# Mutating an antibody against a WWE domain-containing protein

The target is a WWE domain-containing protein from Bdelloidea.

Target sequence, possibly a single domain: MAGESGQWFWNAAQNPFSPNTPAQWEPYSAQDNAKIEQSLKNKDTKAELASHHIFFKERMQVHKSDFQKQRPVKRDPPPPK

Starting antibody Fv, numbered sequentially along each chain: VH: QVQLQESGPGLVKPSETLSLTCTVSGFISPRDIIHWVRQAPGKGLEWLGVIAGNGVKEYNTPFTSRLTISVDTSKNQFSLKLSSVTAADTAVYYCARLDNRSLGHWGQGTLVTVSS VL: EIVLTQSPDFQSVTPKEKVTITCRASQSVSSYLHWYQQKPDQSPKLLIKHASTLVSGIPSRFSGSGSGTDFTLTINSLEAEDAATYYCQQGYSMKATFGQGTKLEIK

Computed backbone of the complex, before any changes:
């Protein structure tokens, strides 16, 4: 089945922007990962999940109801340039 | 403690691009969030968009084709450009900082008049 | 888009009277509804955040209530300095929206 070439993760650490806090990378579900990968393939600026947007350039998950609730994301392997 | 100051051209001709800056008196961190709001003379508040110091942004839907919002952390500045202006774009333009989920700190505003 | 409709658009009021302004949202905004005061030639000033939390430094005659779609701003003994335009704003969506405003004047 054609498909997923990468897995996305979000940083679940309590303070993900502190330099003194180790990252806690959690994988997205298979369903959400497929949505993110489809938006990446479409060259969208962001992917839309149920409660969040994923901004590709900024590598950020942003809550739809609270712009202050942001978390870093990453893809393994990194996306093609 | 943090101060916001809008700066703009005052007068812009129709069909041209309106350019504004919002200068922050302290550092812009990646998590700082500002909203752009405008108010036509005698009218209510109109939300234009939101941007964070890391560059994530959203626009009000009617403005998506004409509006560009950006940030330059090295200059402690947020910027707004509105292209193809008409008299309907005459307004006082504000930047406002999101503090604990509400807009608690506003700049003084800058009037931009679109006129021949 | 979440539309906020205020009532009334305008009210002429006598000092020391109780004033009530309403804000109705086109869909639930939970408690993420904020109230602002704007005097002529001034920036908006936050009065009430999250429907009912009075901002530090705002006189206690101001109060807010409601949740979901129906919200109320109350001024329990109007003072002359309260003549201003009042706006509600929802912070439920990252695409914020404002009510159309309610202008209060002193008789």
């Amino acid at each position: 089945m054609a498909g997923e070439s990468g897995q996305w993760f979000w940083n679940a650490a309590q303070n993900p922007f502190s330099p003194n806090t180790p990252a806690q990378w959690e994988p997205y579900s298979a369903q959400d990962n497929a949505k993110i990968e489809q938006s990446l393939k479409n060259k969208d600026t962001k992917a839309e999940l149920a409660s969040h947007h994923i901004f590709f350039k900024e590598r950020m998950q942003v809550h739809k109801s609270d712009f202050q609730k942001q978390r870093p994301v990453k893809r393994d392997p990194p996306p093609p340039k | 403690q943090v101060q916001l100051q809008e700066s703009g051209p005052g007068l812009v001709k129709p069909s041209e691009t309106l350019s504004l800056t919002c200068t922050v008196s302290g550092f812009i961190s990646p998590r700082d969030i500002i909203h752009w709001v405008r108010q036509a003379p005698g009218k209510g508040l109109e939300w234009l968009g939101v941007i964070a110091g890391n560059g994530v942004k959203e626009y009000n839907t009617p403005f998506t084709s004409r509006l560009t919002i950006s940030v330059d952390t090295s200059k402690n500045q947020f910027s707004l450009k509105l292209s193809s202006v008409t008299a309907a774009d005459t307004a006082v333009y504000y930047c406002a900082r999101l503090d604990n989920r509400s807009l608690g700190h506003w700049g003084q505003g800058t009037l931009v008049t679109v006129s021949s | 888009e979440i539309v906020l409709t205020q009532s009334p658009d305008f009210q002429s009021v006598t000092p020391k009277e109780k004033v009530t302004i309403t804000c109705r949202a086109s869909q639930s905004v939970s408690s993420y509804l904020h109230w602002y005061q704007q005097k002529p030639d001034q920036s908006p000033k936050l009065l009430i955040k999250h429907a009912s939390t009075l901002v530090s430094g705002i006189p206690s005659r101001f109060s807010g209530s409601g949740s979901g779609t129906d919200f109320t701003l109350t001024i329990n003994s109007l003072e002359a300095e309260d003549a201003a335009t009042y706006y509600c704003q929802q912070g439920y969506s990252m695409k914020a929206t404002f009510g159309q405003g309610t202008k209060l004047e002193i008789k």

Every structure and outcome here comes from a model's prediction, not from an experiment.

## Round 1

Is heavy G55->K expected to increase affinity for the target? No; little change is expected. Glycine only grazes target E58 from CDR-H2, and lysine does no more despite its complementary charge. The template, meaning the best design so far, remains the starting antibody.

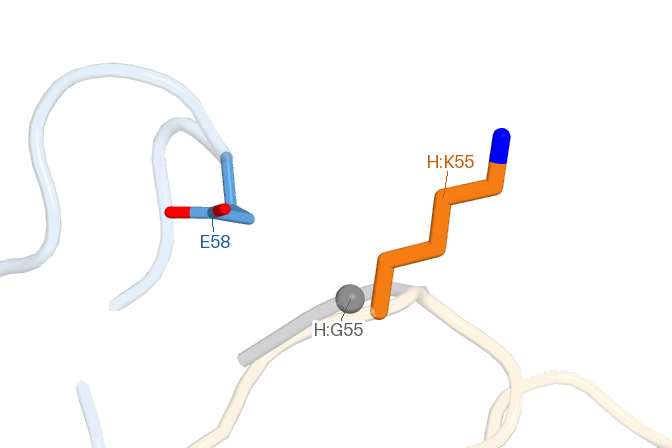
Heavy G55->K beside target E58, with the old side chain gray, the new one orange and target residues blue. Here and below, any dashes link polar atoms that lie close in one sampled model; the discussion ignores those that don't recur across predictions.

## Round 2

What's heavy R101->N likely to do to binding? Likely nothing. In CDR-H3, arginine lies against target D66 and forms a salt bridge with it. Asparagine loses both interactions but keeps a backbone hydrogen bond to target Q68, suggesting that the salt bridge adds little. The template keeps arginine.

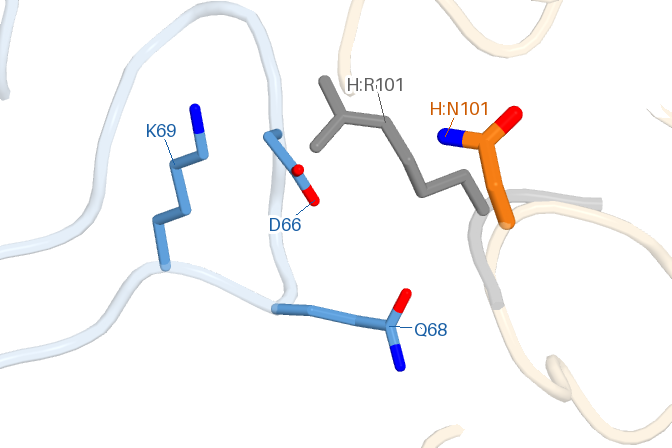
Heavy R101->N with target D66, Q68 and K69.

## Round 3

Is the heavy V56->P variant predicted to bind worse than the template? No, it's predicted to bind better. This CDR-H2 valine rests against target F55, E58, M60, V62 and F67. Proline keeps all but M60, while heavy E58 gains contact with target F67. The rigid ring may steady the loop against this largely hydrophobic patch. Proline joins the template.

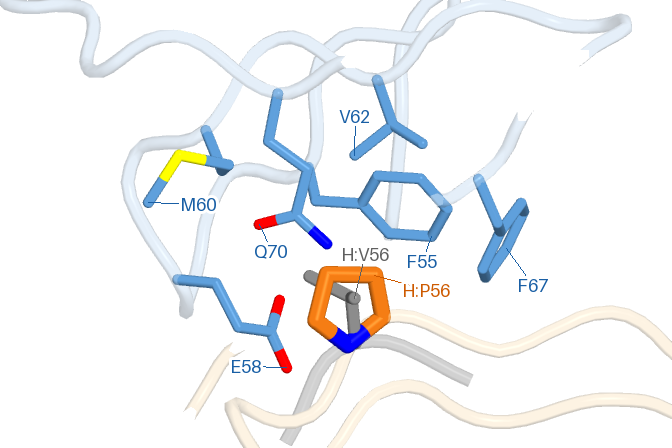
Heavy V56->P among target F55, E58, M60, V62 and F67.

## Round 4

Is heavy R31->I/I33->F expected to raise affinity? No; a large decrease is expected. In the template's CDR-H1, heavy R31 meets target F17 and Q70, and heavy I33 meets target F67 and Q68. The variant cannot be placed reliably on the target, so its contacts are unknown, and this round cannot separate the mutations. Both are dropped.

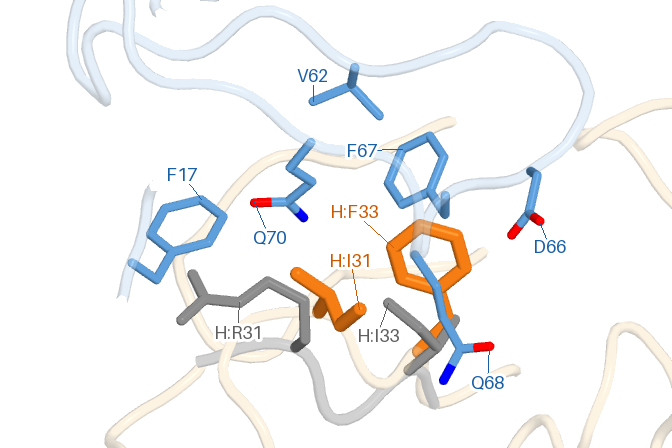
Heavy R31->I/I33->F laid onto the template's pose, near target F17, F67, Q68 and Q70.

## Round 5

What's heavy I33->F alone likely to do to binding? Likely diminish it greatly. Again no dependable pose emerges, so this mutation is damaging even without its earlier partner. The space that isoleucine fills beside target F67 and Q68 may be too tight for an aromatic ring. The template stands.

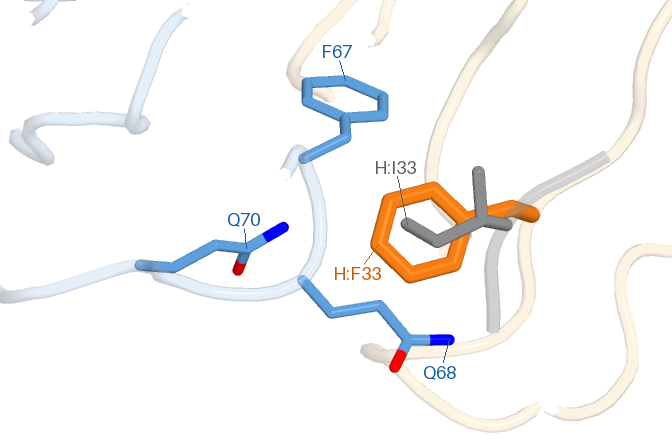
Heavy I33->F with target F67, Q68 and Q70.

## Round 6

Is the heavy N54->L/R101->N variant predicted to bind worse than the template? Yes, far worse. In the template, heavy N54 in CDR-H2 hydrogen-bonds to target Q70 and heavy R101 pairs with target D66; the variant's placement is uncertain. Leucine's side chain cannot hydrogen-bond, and heavy R101->N was tolerated earlier, so suspicion falls on heavy N54->L, though it is not tested alone. Neither is kept.

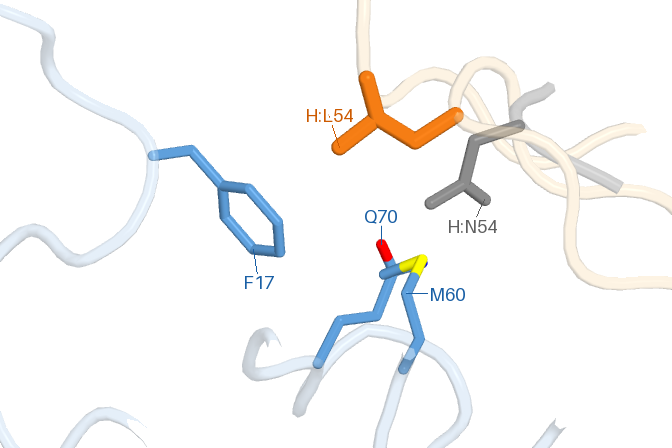
Heavy N54->L near target F17, M60 and Q70.

## Round 7

Is heavy K57->V expected to increase affinity? No; a decrease is expected. Either residue at this CDR-H2 position only skims target K46, F55 and F67. Elsewhere, heavy R31 leaves target F17 and gains a backbone hydrogen bond to target Q68, while heavy P56 reaches target M60. The cost may therefore be indirect, through a shift in the loops. Lysine stays.

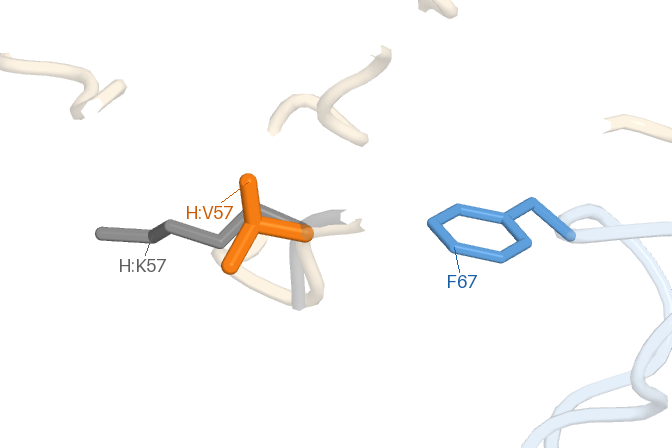
Heavy K57->V beside target F67.

## Round 8

What's heavy K57->Q/light G91->T likely to do to binding? Likely diminish it. Heavy position 57 keeps its faint contacts, and light position 91, in CDR-L3, brushes target S65 before and after. As in round 7, heavy R31 loses target F17 and heavy P56 gains target M60. That hints at a shared effect of removing lysine, but the light mutation may contribute. Both are discarded.

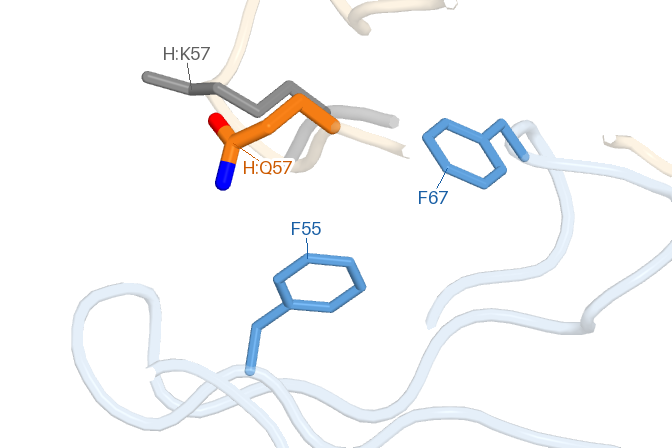
Heavy K57->Q with target F55 and F67.

## Round 9

Is the heavy N100->Y variant predicted to bind worse than the template? Yes, worse. Asparagine in CDR-H3 lightly touches target Q68, whereas tyrosine finds no lasting partner. Light M94 also loses target K64, although heavy R31 gains a backbone hydrogen bond to target Q68 and heavy P56 meets target M60. The ring may disturb the fit while adding nothing itself. The template is unchanged.

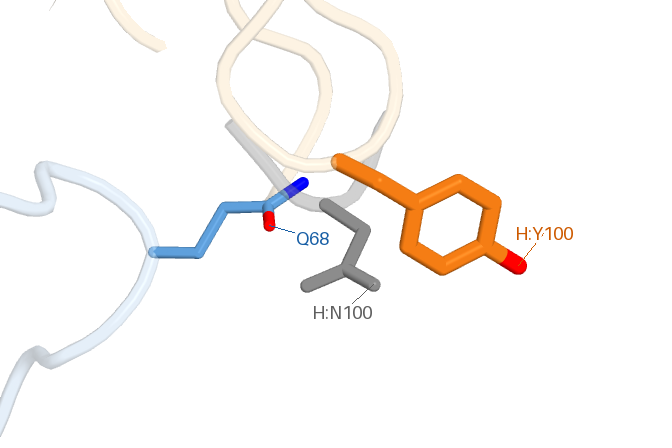
Heavy N100->Y beside target Q68.

## Round 10

Is light M94->S expected to increase affinity? Yes, an increase is expected. Methionine in CDR-L3 leans on target K64 and F67. Serine keeps the F67 contact, and its backbone hydrogen-bonds to the backbone of K64. A smaller side chain may let the two loops settle together more comfortably. Serine enters the template.

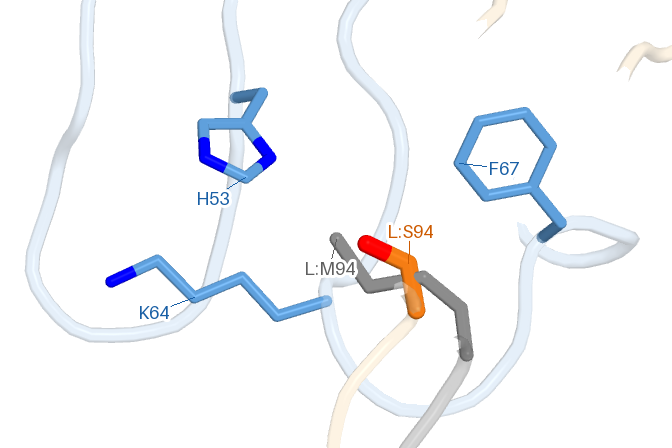
Light M94->S with target H53, K64 and F67.

## Round 11

What's heavy A52->S/light S94->M likely to do to binding? Likely weaken it sharply. In CDR-H2, serine retains alanine's contact with target F67 and adds a hydrogen bond to target Q70. The restored methionine touches target H53 and F67 and keeps the backbone bond with target K64, so that bond does not require serine.

Meanwhile heavy E58 loses a hydrogen bond to target H53 and its contact with target F67, and heavy P56 gains target M60. Undoing round 10 probably explains some of the loss, and crowding at heavy position 52 may add to it. Neither mutation is retained.

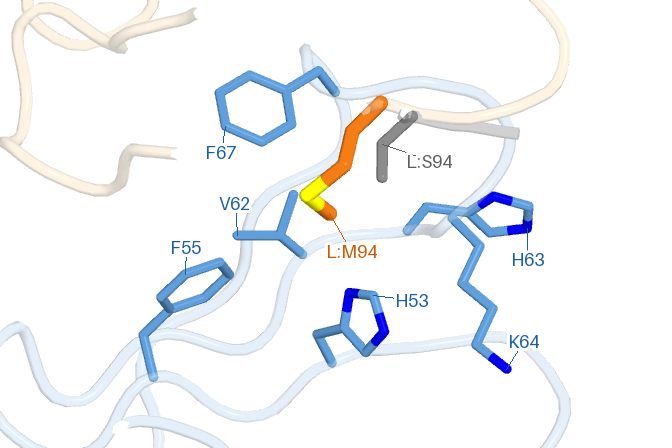
Light S94->M near target H53, K64 and F67.

## Round 12

Is the heavy P56->Y/K57->W variant predicted to bind worse than the template? Yes, much worse. Two large aromatics replace the proline nestled against target F55, E58, V62 and F67 and the peripheral lysine beside it, and no trustworthy pose results. Added bulk or lost loop shape could be responsible. The template stays as it is.

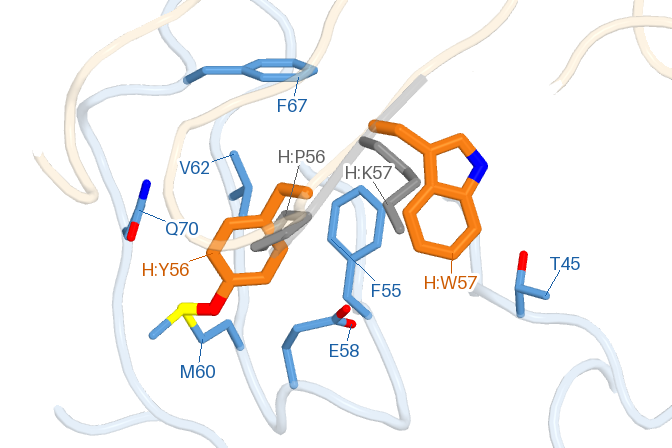
Heavy P56->Y/K57->W with target F55, E58, V62 and F67.

## Round 13

Is heavy A52->T expected to improve affinity? No; a steep drop is expected. Threonine touches target F67 as alanine does, but heavy P56 trades target F67 for M60, and heavy R31 loses target Q70. Together with round 11, this suggests little tolerance for a larger, more polar side chain here. Alanine remains.

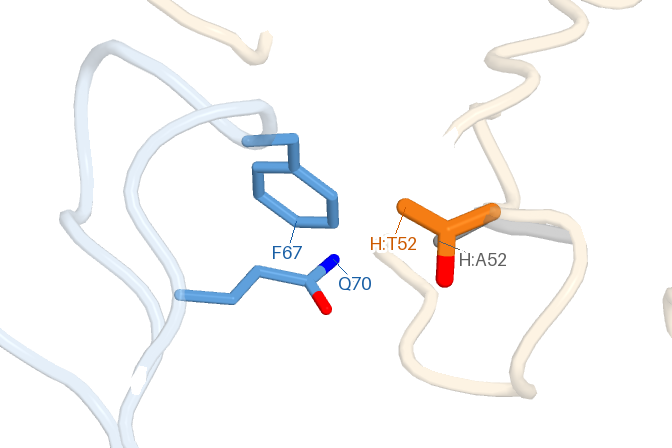
Heavy A52->T beside target F67 and Q70.

## Round 14

What's light S93->D likely to do to binding? Likely very little. This CDR-L3 serine sits at the fringe of target K64. Aspartate grazes target K64 and S65 without forming a salt bridge, so, as in round 1, a nearby opposite charge is not enough. The template keeps serine.

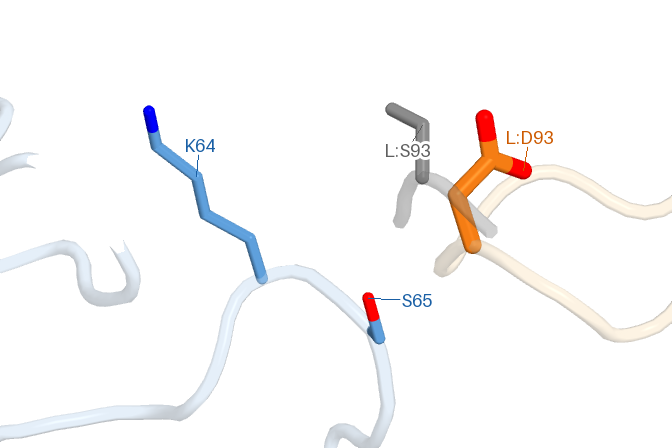
Light S93->D with target K64 and S65.

## Round 15

Is the heavy I33->V/L98->Y variant predicted to bind worse than the template? No, the prediction is better binding. Valine preserves isoleucine's contacts with target F67 and Q68. In CDR-H3, where leucine scarcely reaches target Q68, tyrosine lies against target D66 and Q68 and hydrogen-bonds to D66.

Heavy D99 and the backbone of heavy N100 also gain hydrogen bonds to target Q68, while heavy R101 stops resting on target D66. Tyrosine's ring and hydroxyl plausibly suit this polar loop, and valine may make room, but neither is tested alone. Both join the template.

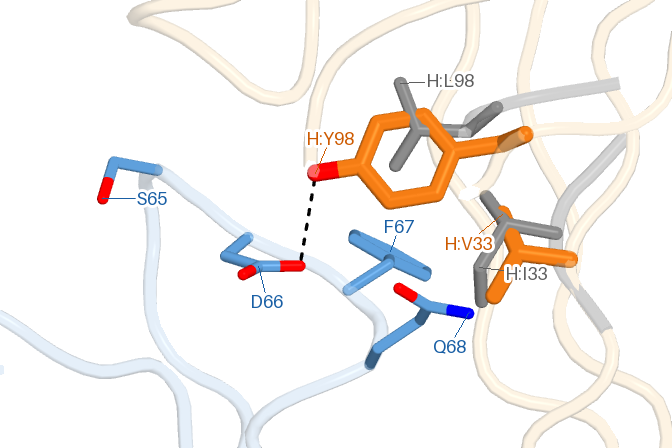
Heavy I33->V/L98->Y with target S65, D66, F67 and Q68.

## Round 16

Is heavy R31->F/N100->P expected to increase affinity? No; a decrease is expected. Phenylalanine keeps arginine's contacts with target F17 and Q70 and adds a backbone hydrogen bond to target Q68. Proline loses the backbone bond that heavy N100 makes to Q68. Its missing amide hydrogen or restricted geometry could explain the decline, though losing arginine may matter too. Both are dropped.

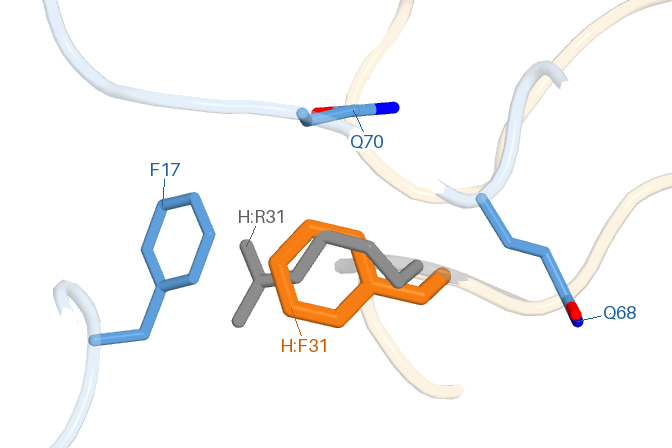
Heavy R31->F near target F17, Q68 and Q70.

## Round 17

What's heavy R31->I/G55->N likely to do to binding? Likely diminish it. The antibody adopts a different pose. Where arginine meets target F17 and Q70, isoleucine lies against target F55, E58, M60, V62 and Q70, with a backbone hydrogen bond to Q70. Heavy N55 loses even glycine's faint touch on target E58. Richer contacts at one residue apparently do not make up for the rearrangement, and the template stands.

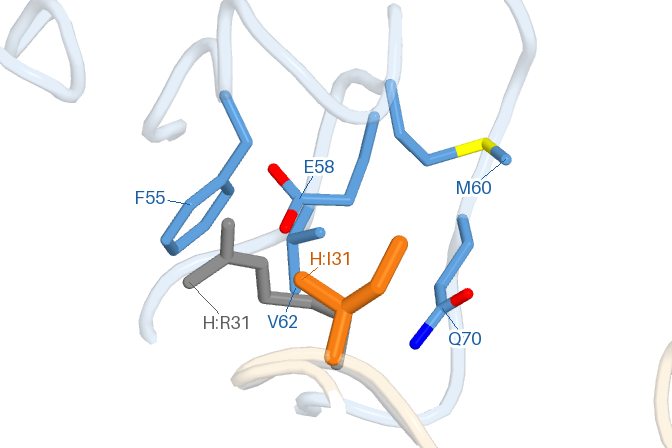
Heavy R31->I with target F55, E58, M60, V62 and Q70, the old binder laid onto the new pose.

## What this target wants from a binder

The best design carries heavy I33->V/V56->P/L98->Y and light M94->S. It is predicted to bind far better than the start, with moderate confidence in the modelled interface.

Final sequence: VH: QVQLQESGPGLVKPSETLSLTCTVSGFISPRDVIHWVRQAPGKGLEWLGVIAGNGPKEYNTPFTSRLTISVDTSKNQFSLKLSSVTAADTAVYYCARYDNRSLGHWGQGTLVTVSS VL: EIVLTQSPDFQSVTPKEKVTITCRASQSVSSYLHWYQQKPDQSPKLLIKHASTLVSGIPSRFSGSGSGTDFTLTINSLEAEDAATYYCQQGYSSKATFGQGTKLEIK

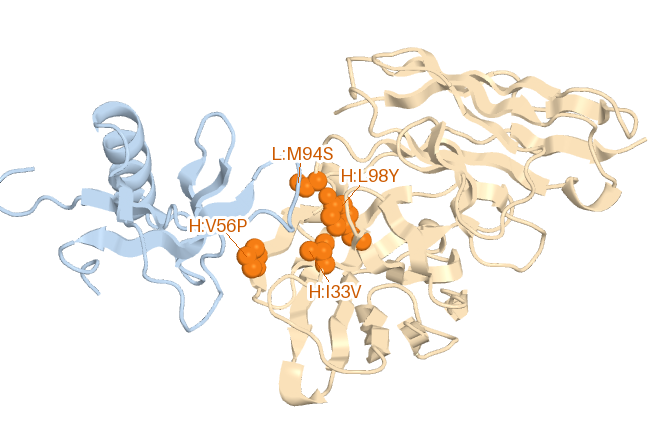
The final complex, with the target pale blue, the binder pale orange and side chains that differ from the start as orange spheres.

The predictions favor compact side chains around target F67: nonpolar ones at heavy V33, V50, A52 and P56, and a small serine at light position 94, beside the backbone of target K64.

Around that core they favor polar partners. Heavy Y98, introduced together with V33, bonds to target D66. Heavy D99 and the N100 backbone hold target Q68, heavy N54 bonds to target Q70, and heavy E58 forms a salt bridge with target K46. They also favor keeping heavy R31 against target F17 and Q70, and heavy K57 despite its slight direct contact.

The predictions argue against phenylalanine at heavy position 33, threonine at 52 and tyrosine at 100. From paired mutations only, they also discourage leucine at heavy position 54, aromatics at 56 and 57, and proline at 100. New charges at the rim, at heavy position 55 or light position 93, bring no predicted gain.